A nanobody against a VOC family protein from Nocardia

The surface this nanobody covers on its target, a VOC family protein from Nocardia, is a stretch of strands bearing both hydrophobic and charged side chains, flanked by loops that present tryptophan and proline. Every structure and binding outcome described here is computed, not measured.

The target sequence is: MPNDMPSEGPAVPILPARDLAATLAFYARLGFATESYDAGYGFVQRHAIELHFAATPEHDPWRSAGMAYVPIDDVDRVYAAFVAAGVWRTDSGDPPCTDAELRRRWNIGEGLARITPPEDKPWGIREFALMDPNNNLLRFGRSS

The starting nanobody is: EVQLVESGGGLVQAGGSLRLSCVASGITFSTGIKAWYRQPPGNERDWVATIYQGETIYADSVKGRFTVSRDNAKNTLYLQMNSLEPEDTATYYCWDDRYQIWGQGTLVTVSS

Here is the predicted structure of the unmutated complex.
């Protein structure tokens, strides 16, 4: 009898996408399998990670609350894979990245995608942060 | 225009104090995790202090000497630095965790 009980899956975030096709293309470059139901809704999957997107043409990235935490085993390896796929690092160069460059990228259609290196946070998590083209914040981490 | 602007840096003798400010514009700075980092000359950026909803956490090297605070009405993050040492010499950056952005930085030089 216990083995016949239905399992409960993880919650799946639904995040805004200003341009759904461009958002799915971004995640495909990061190694996600992508699929859309129609012009209004799509989803991406990489290993056990699943995210959904709702087309939101009037999305304001600077007032967004779109966020997700993604637990993973090998934080540094996943970070390195995303960097190798070409995601712009917030710590590239010296001095650090500024908002003016991010606004320029948004305004010329490059989006706001960026990645911050893994760090052992004071709250006991090793994590890196990925901002997608819509300024959705994805934290990839594990307990330190 | 969205930006973080640090100010208050300068030259100070060891044992002195400085107060850094970081003013945010174009975003709501009143919620979420905010932090100060610093980059000593020729070195990597180091975490200094974090504030989240009134809770504060400090790097061991600055505990008891530095205090982070926030004025939500002014959209401003502060770092009060006391008992400064030459090892505190660095460019100090504020950081907004929600948007993953840095300010331009403000240079603090502590002379012996």

Numbering is sequential along each chain and follows no antibody scheme. Each trial modifies the best design so far, and its mutations are discarded unless stated otherwise.

Trial 1 makes W95N and R98I in CDR3, and predicted binding falls sharply. W95 rests against target T116, while R98 lies along target M67 and L137 and hydrogen bonds to S64, G66 and N135. The shorter replacements plausibly cannot span these sites, and the variant has no reliable placement.

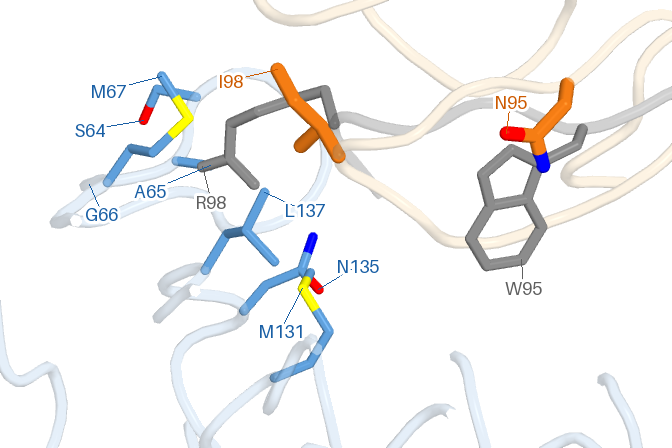
R98I and W95N near target S64, M67 and L137, with old side chains gray, new ones orange and target residues blue. In every panel, a dashed line is a polar contact in that particular model; the text follows the consensus of the predictions, so the two can differ.

With Q53D and Q100K, in trial 2, the binder is expected to hold the target far less firmly. Q53 in CDR2 has no steady partner, but Q100 in CDR3 hydrogen bonds to target R114 and T116 and nestles against A129, M131 and L137. No dependable complex emerges, perhaps because a charge is costly on that hydrophobic patch.

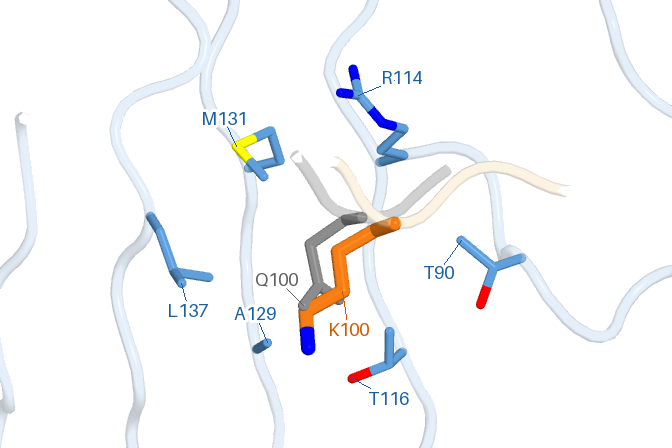
Q100K with target T116, A129, M131 and L137.

In trial 3, I27V and D97G seem to disfavor the modelled complex strongly. I27 in CDR1 touches target W62, and D97 in CDR3 forms a salt bridge with target R139. Glycine removes the charge and may loosen the loop, either of which could explain why the binder's position becomes uncertain.

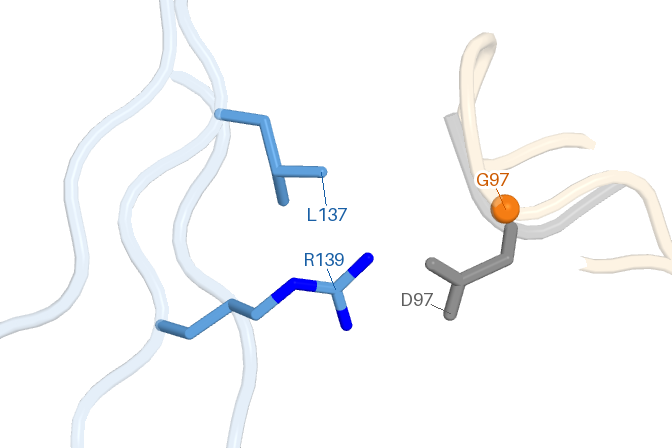
D97G, overlaid on the earlier pose, with target L137 and R139.

Trial 4 introduces G26D and R98K, and the predicted interaction suffers badly, leaving no clear pose. G26 in CDR1 only grazes target W62. Lysine keeps the charge of R98 but lacks its branched array of hydrogen bond donors, so charge alone may be insufficient, although G26D could share the blame.

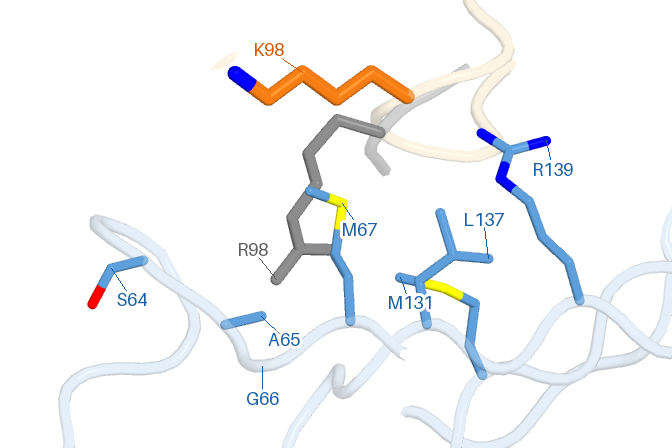
R98K with target S64, G66, M67 and L137.

After Y99F and I101H in CDR3, in trial 5, computed binding is greatly reduced. Y99 leans on target W62, hydrogen bonds to that residue's backbone, and uses its own backbone to bond to target R114, which I101 just brushes. Phenylalanine lacks the hydroxyl, but the complex is poorly defined and the histidine may matter as much.

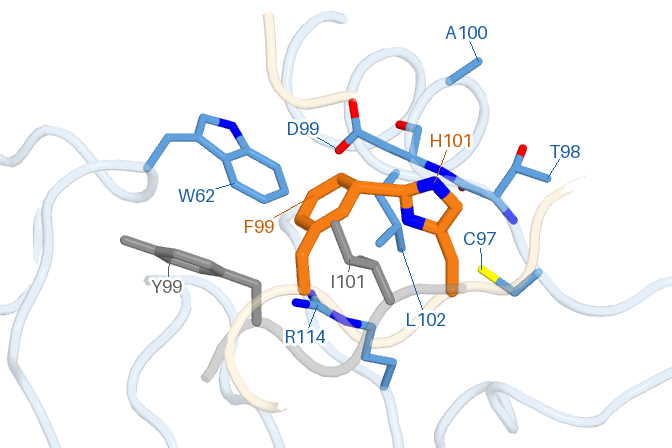
Y99F and I101H, overlaid on the earlier pose, with target W62, D99 and R114.

With T50A and I57V in CDR2, in trial 6, the binder is predicted to grip much more weakly. T50 has no lasting contact, and I57 meets target P122. Trimming both may leave that loop poorly covered, though no trustworthy structure confirms it.

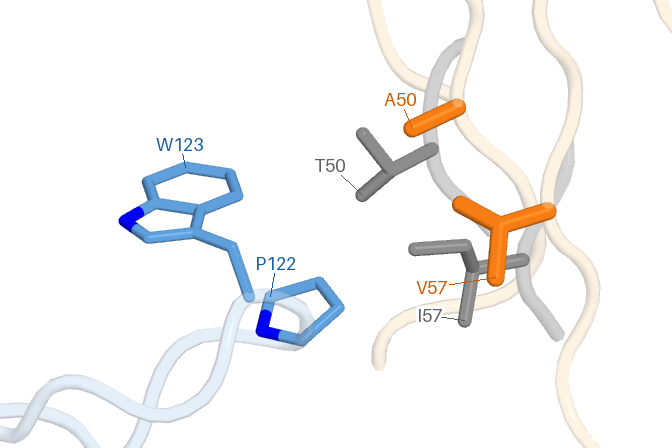
I57V and T50A with target P122 and W123.

In trial 7, I57F and Y99W seem to favor the modelled complex, and both are carried forward. F57 keeps the contact with target P122. W99 gives up the hydrogen bond to target W62 but lies against both W62 and R63, and retains the backbone bond to R114. Binder W102 gains a backbone bond to target C97, while binder R98 loses three hydrogen bonds. Broader aromatic surfaces may outweigh that loss, but neither mutation can be credited alone.

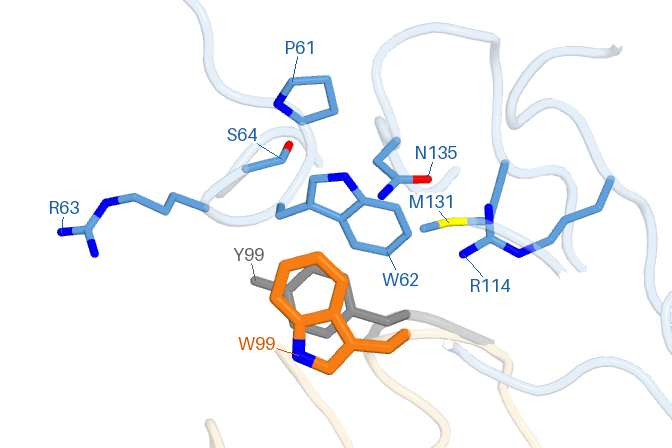
Y99W with target W62, R63 and R114.

Trial 8 makes T50D and W99S, and the predicted interaction suffers. Serine preserves the backbone bond to target R114 but loses the packing against W62 and R63, which suggests that the ring contributes. Binder position 50 loses its faint touch on target W123, and framework contacts with target P96 also disappear.

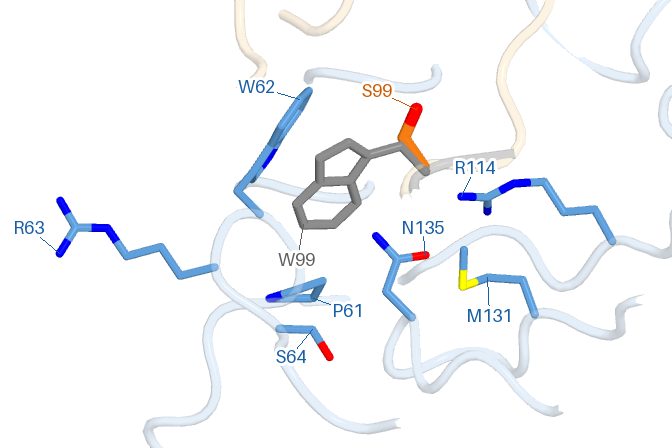
W99S with target W62, R63 and R114.

After F57W and Q100N, in trial 9, predicted binding drops steeply and the binder finds no settled position. Asparagine keeps the amide of Q100 but is one carbon shorter, perhaps too short to reach target T116 while covering A129, M131 and L137. Tryptophan may also crowd target P122, where F57 fits.

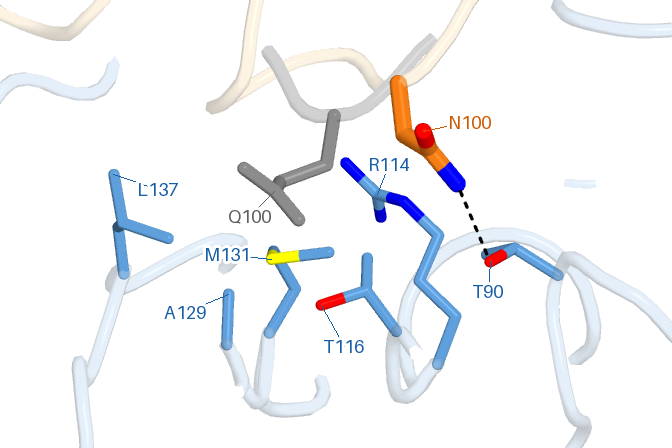
Q100N with target T116, A129, M131 and L137.

With D97S and I101R, in trial 10, the computed hold is far weaker and its geometry uncertain. Serine cannot replace the salt bridge to target R139. I101 only skirts target C97, D99 and L102, and arginine there offers no evident compensation despite the nearby acid.

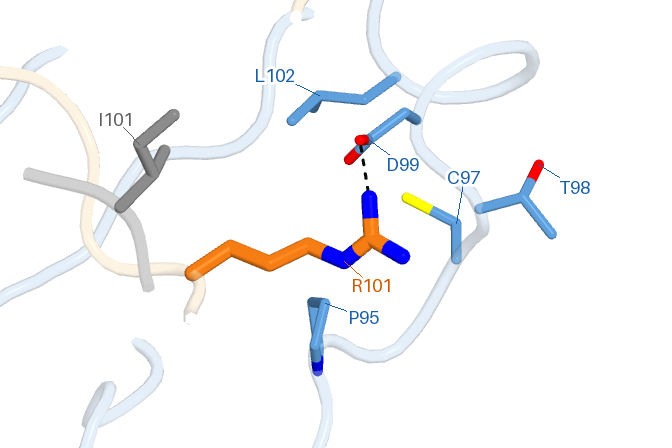
I101R with target C97, D99 and L102.

In trial 11, D97R and Q100M are predicted to disfavor complex formation heavily, with no convincing pose. Arginine puts a positive charge where D97 pairs with target R139. Methionine could suit the hydrophobic patch beneath Q100, but it lacks the amide that bonds to target T116.

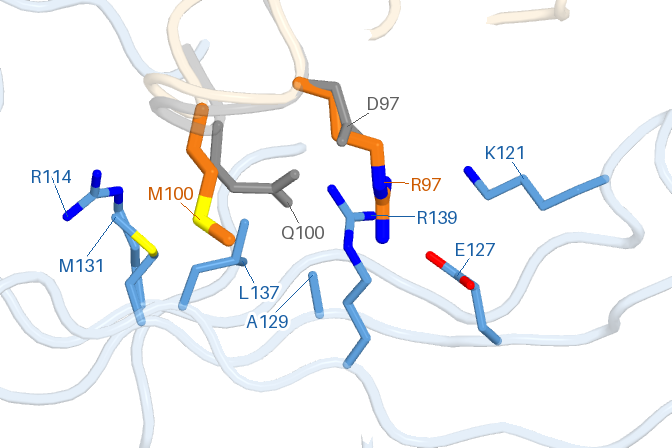
Q100M and D97R, overlaid on the earlier pose, with target M131, L137 and R139.

Trial 12 combines F57M and I101H, and the modelled interaction suffers severely. Binder position 57 shifts from target P122 to W123, and H101 gains a hydrogen bond to target D99. The framework, however, loses its contacts with target P96 and the bond from binder Y37 to target E119. These mixed changes do not readily explain so large a decline.

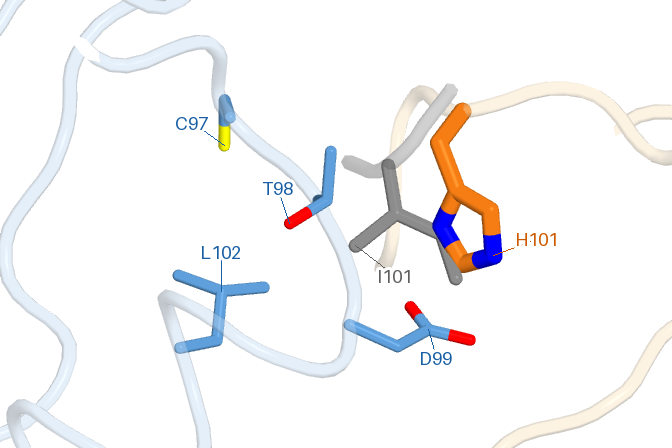
I101H with target C97, D99 and L102.

After D97S and Q100D, in trial 13, expected binding is much reduced and the binder cannot be placed with confidence. The charge that pairs with target R139 is gone, and a short carboxylate probably sits poorly where Q100 covers target A129, M131 and L137.

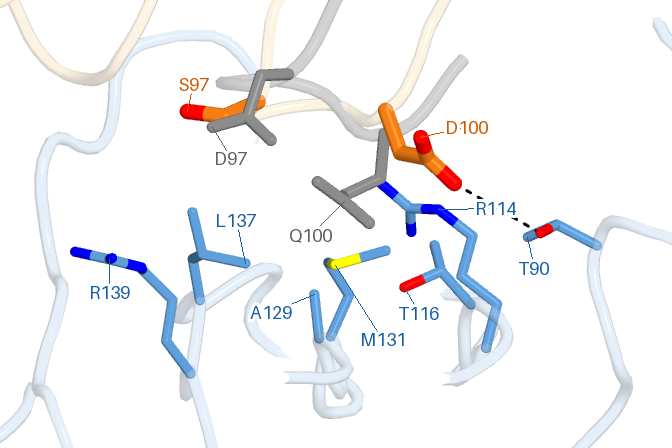
Q100D and D97S with target T116, M131 and R139.

With R98F and Q100K, in trial 14, the binder is predicted to hold far less firmly, in no definite orientation. Phenylalanine might still cover target M67 but cannot make arginine's bond to the backbone of S64. Lysine again replaces the neutral amide that bonds to target T116.

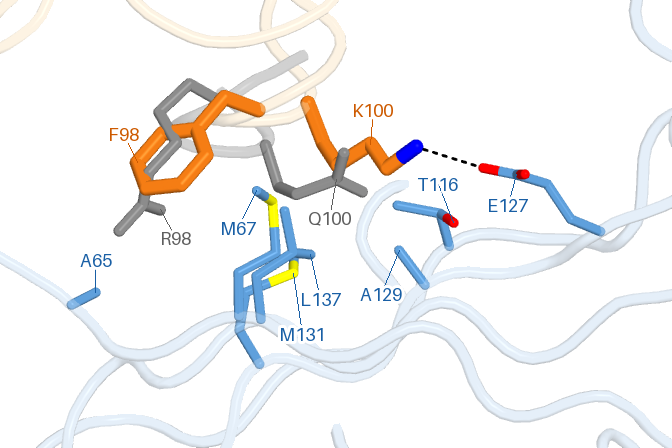
Q100K and R98F with target M67, T116 and L137.

Relative to the best design so far, R98Y and W99N in trial 15 seem to disfavor the modelled complex. Y98 stays on target M67 but loses the bond to S64. N99 keeps target W62 and R114 but no longer reaches R63. The pose survives, apparently with less to secure it.

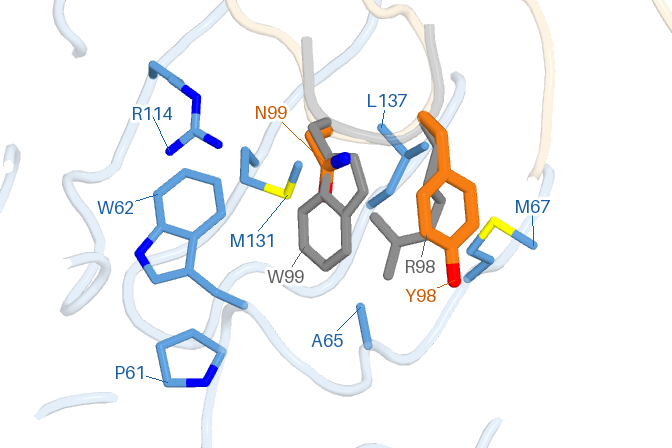
W99N and R98Y with target W62, M67 and R114.

Trial 16 makes K34M and T50I, and the predicted interaction benefits, so both are kept. Where T50 only grazes target W123, I50 fits against both P122 and W123, plausibly completing a hydrophobic cluster. Binder position 34 in CDR1 has no steady contact before or after, though it could act indirectly. Elsewhere, binder V2 reaches target W106 and binder R98 regains a bond to target S64, while contacts with target P96 vanish and binder D46 approaches the like charge of target E119.

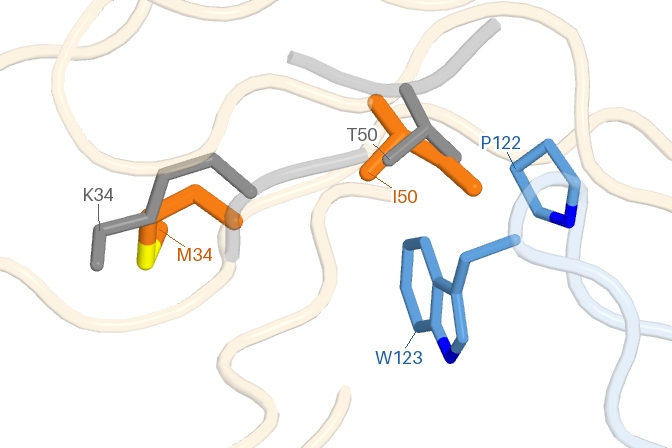
T50I and K34M with target P122 and W123.

After F57L and Q100S, in trial 17, computed binding is far lower and no reliable arrangement appears. Leucine offers less surface than F57 to target P122 and W123, and serine probably leaves a gap where Q100 meets target A129, M131 and L137.

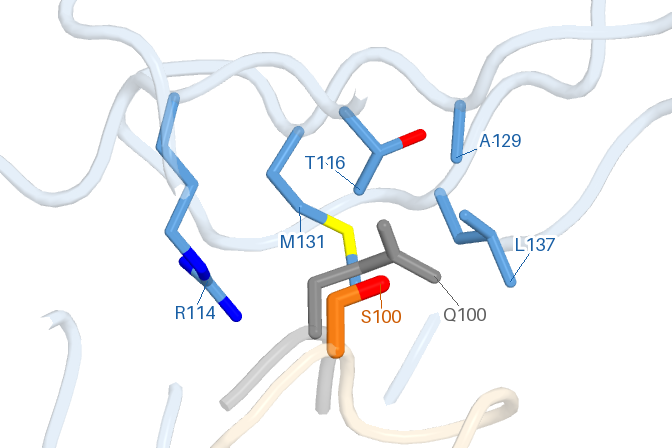
Q100S with target T116, A129, M131 and L137.

With T31S in CDR1 and E55L in CDR2, in trial 18, the binder is expected to hold about as firmly as before. Neither position steadily engages the target in either form, and the mutations are not kept.

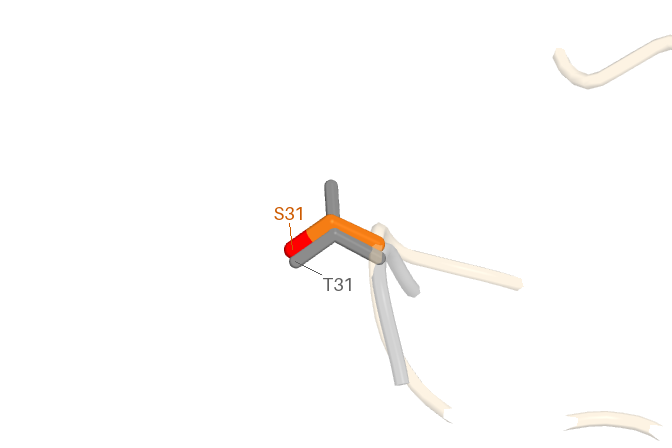
T31S, with no target residue close enough to be drawn.

The best design overall carries K34M, T50I, I57F and Y99W. It is predicted to bind far better than the starting nanobody, with moderate confidence in the modelled interface.

Its sequence is: EVQLVESGGGLVQAGGSLRLSCVASGITFSTGIMAWYRQPPGNERDWVAIIYQGETFYADSVKGRFTVSRDNAKNTLYLQMNSLEPEDTATYYCWDDRWQIWGQGTLVTVSS

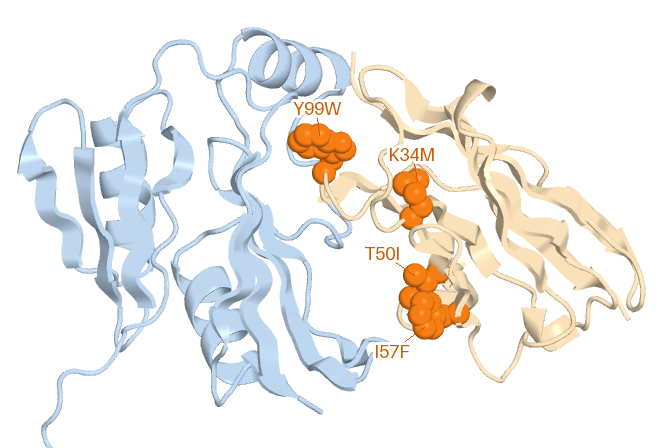
The final complex, with the target pale blue, the binder pale orange and side chains that differ from the start as orange spheres.

The predictions favor a CDR3 with an acid at 97 for target R139, arginine at 98 to join the target's S64 loop to M67 and L137, tryptophan at 99 against target W62, and glutamine at 100 to bond to target T116 while covering A129, M131 and L137. In CDR2 they favor isoleucine at 50 and phenylalanine at 57 against target P122 and W123. They argue against shortening these side chains, removing the charge at 97, adding one at 100, or assuming that any hydrophobic residue will serve at 57. Because every trial changes two positions, each of these preferences remains an inference.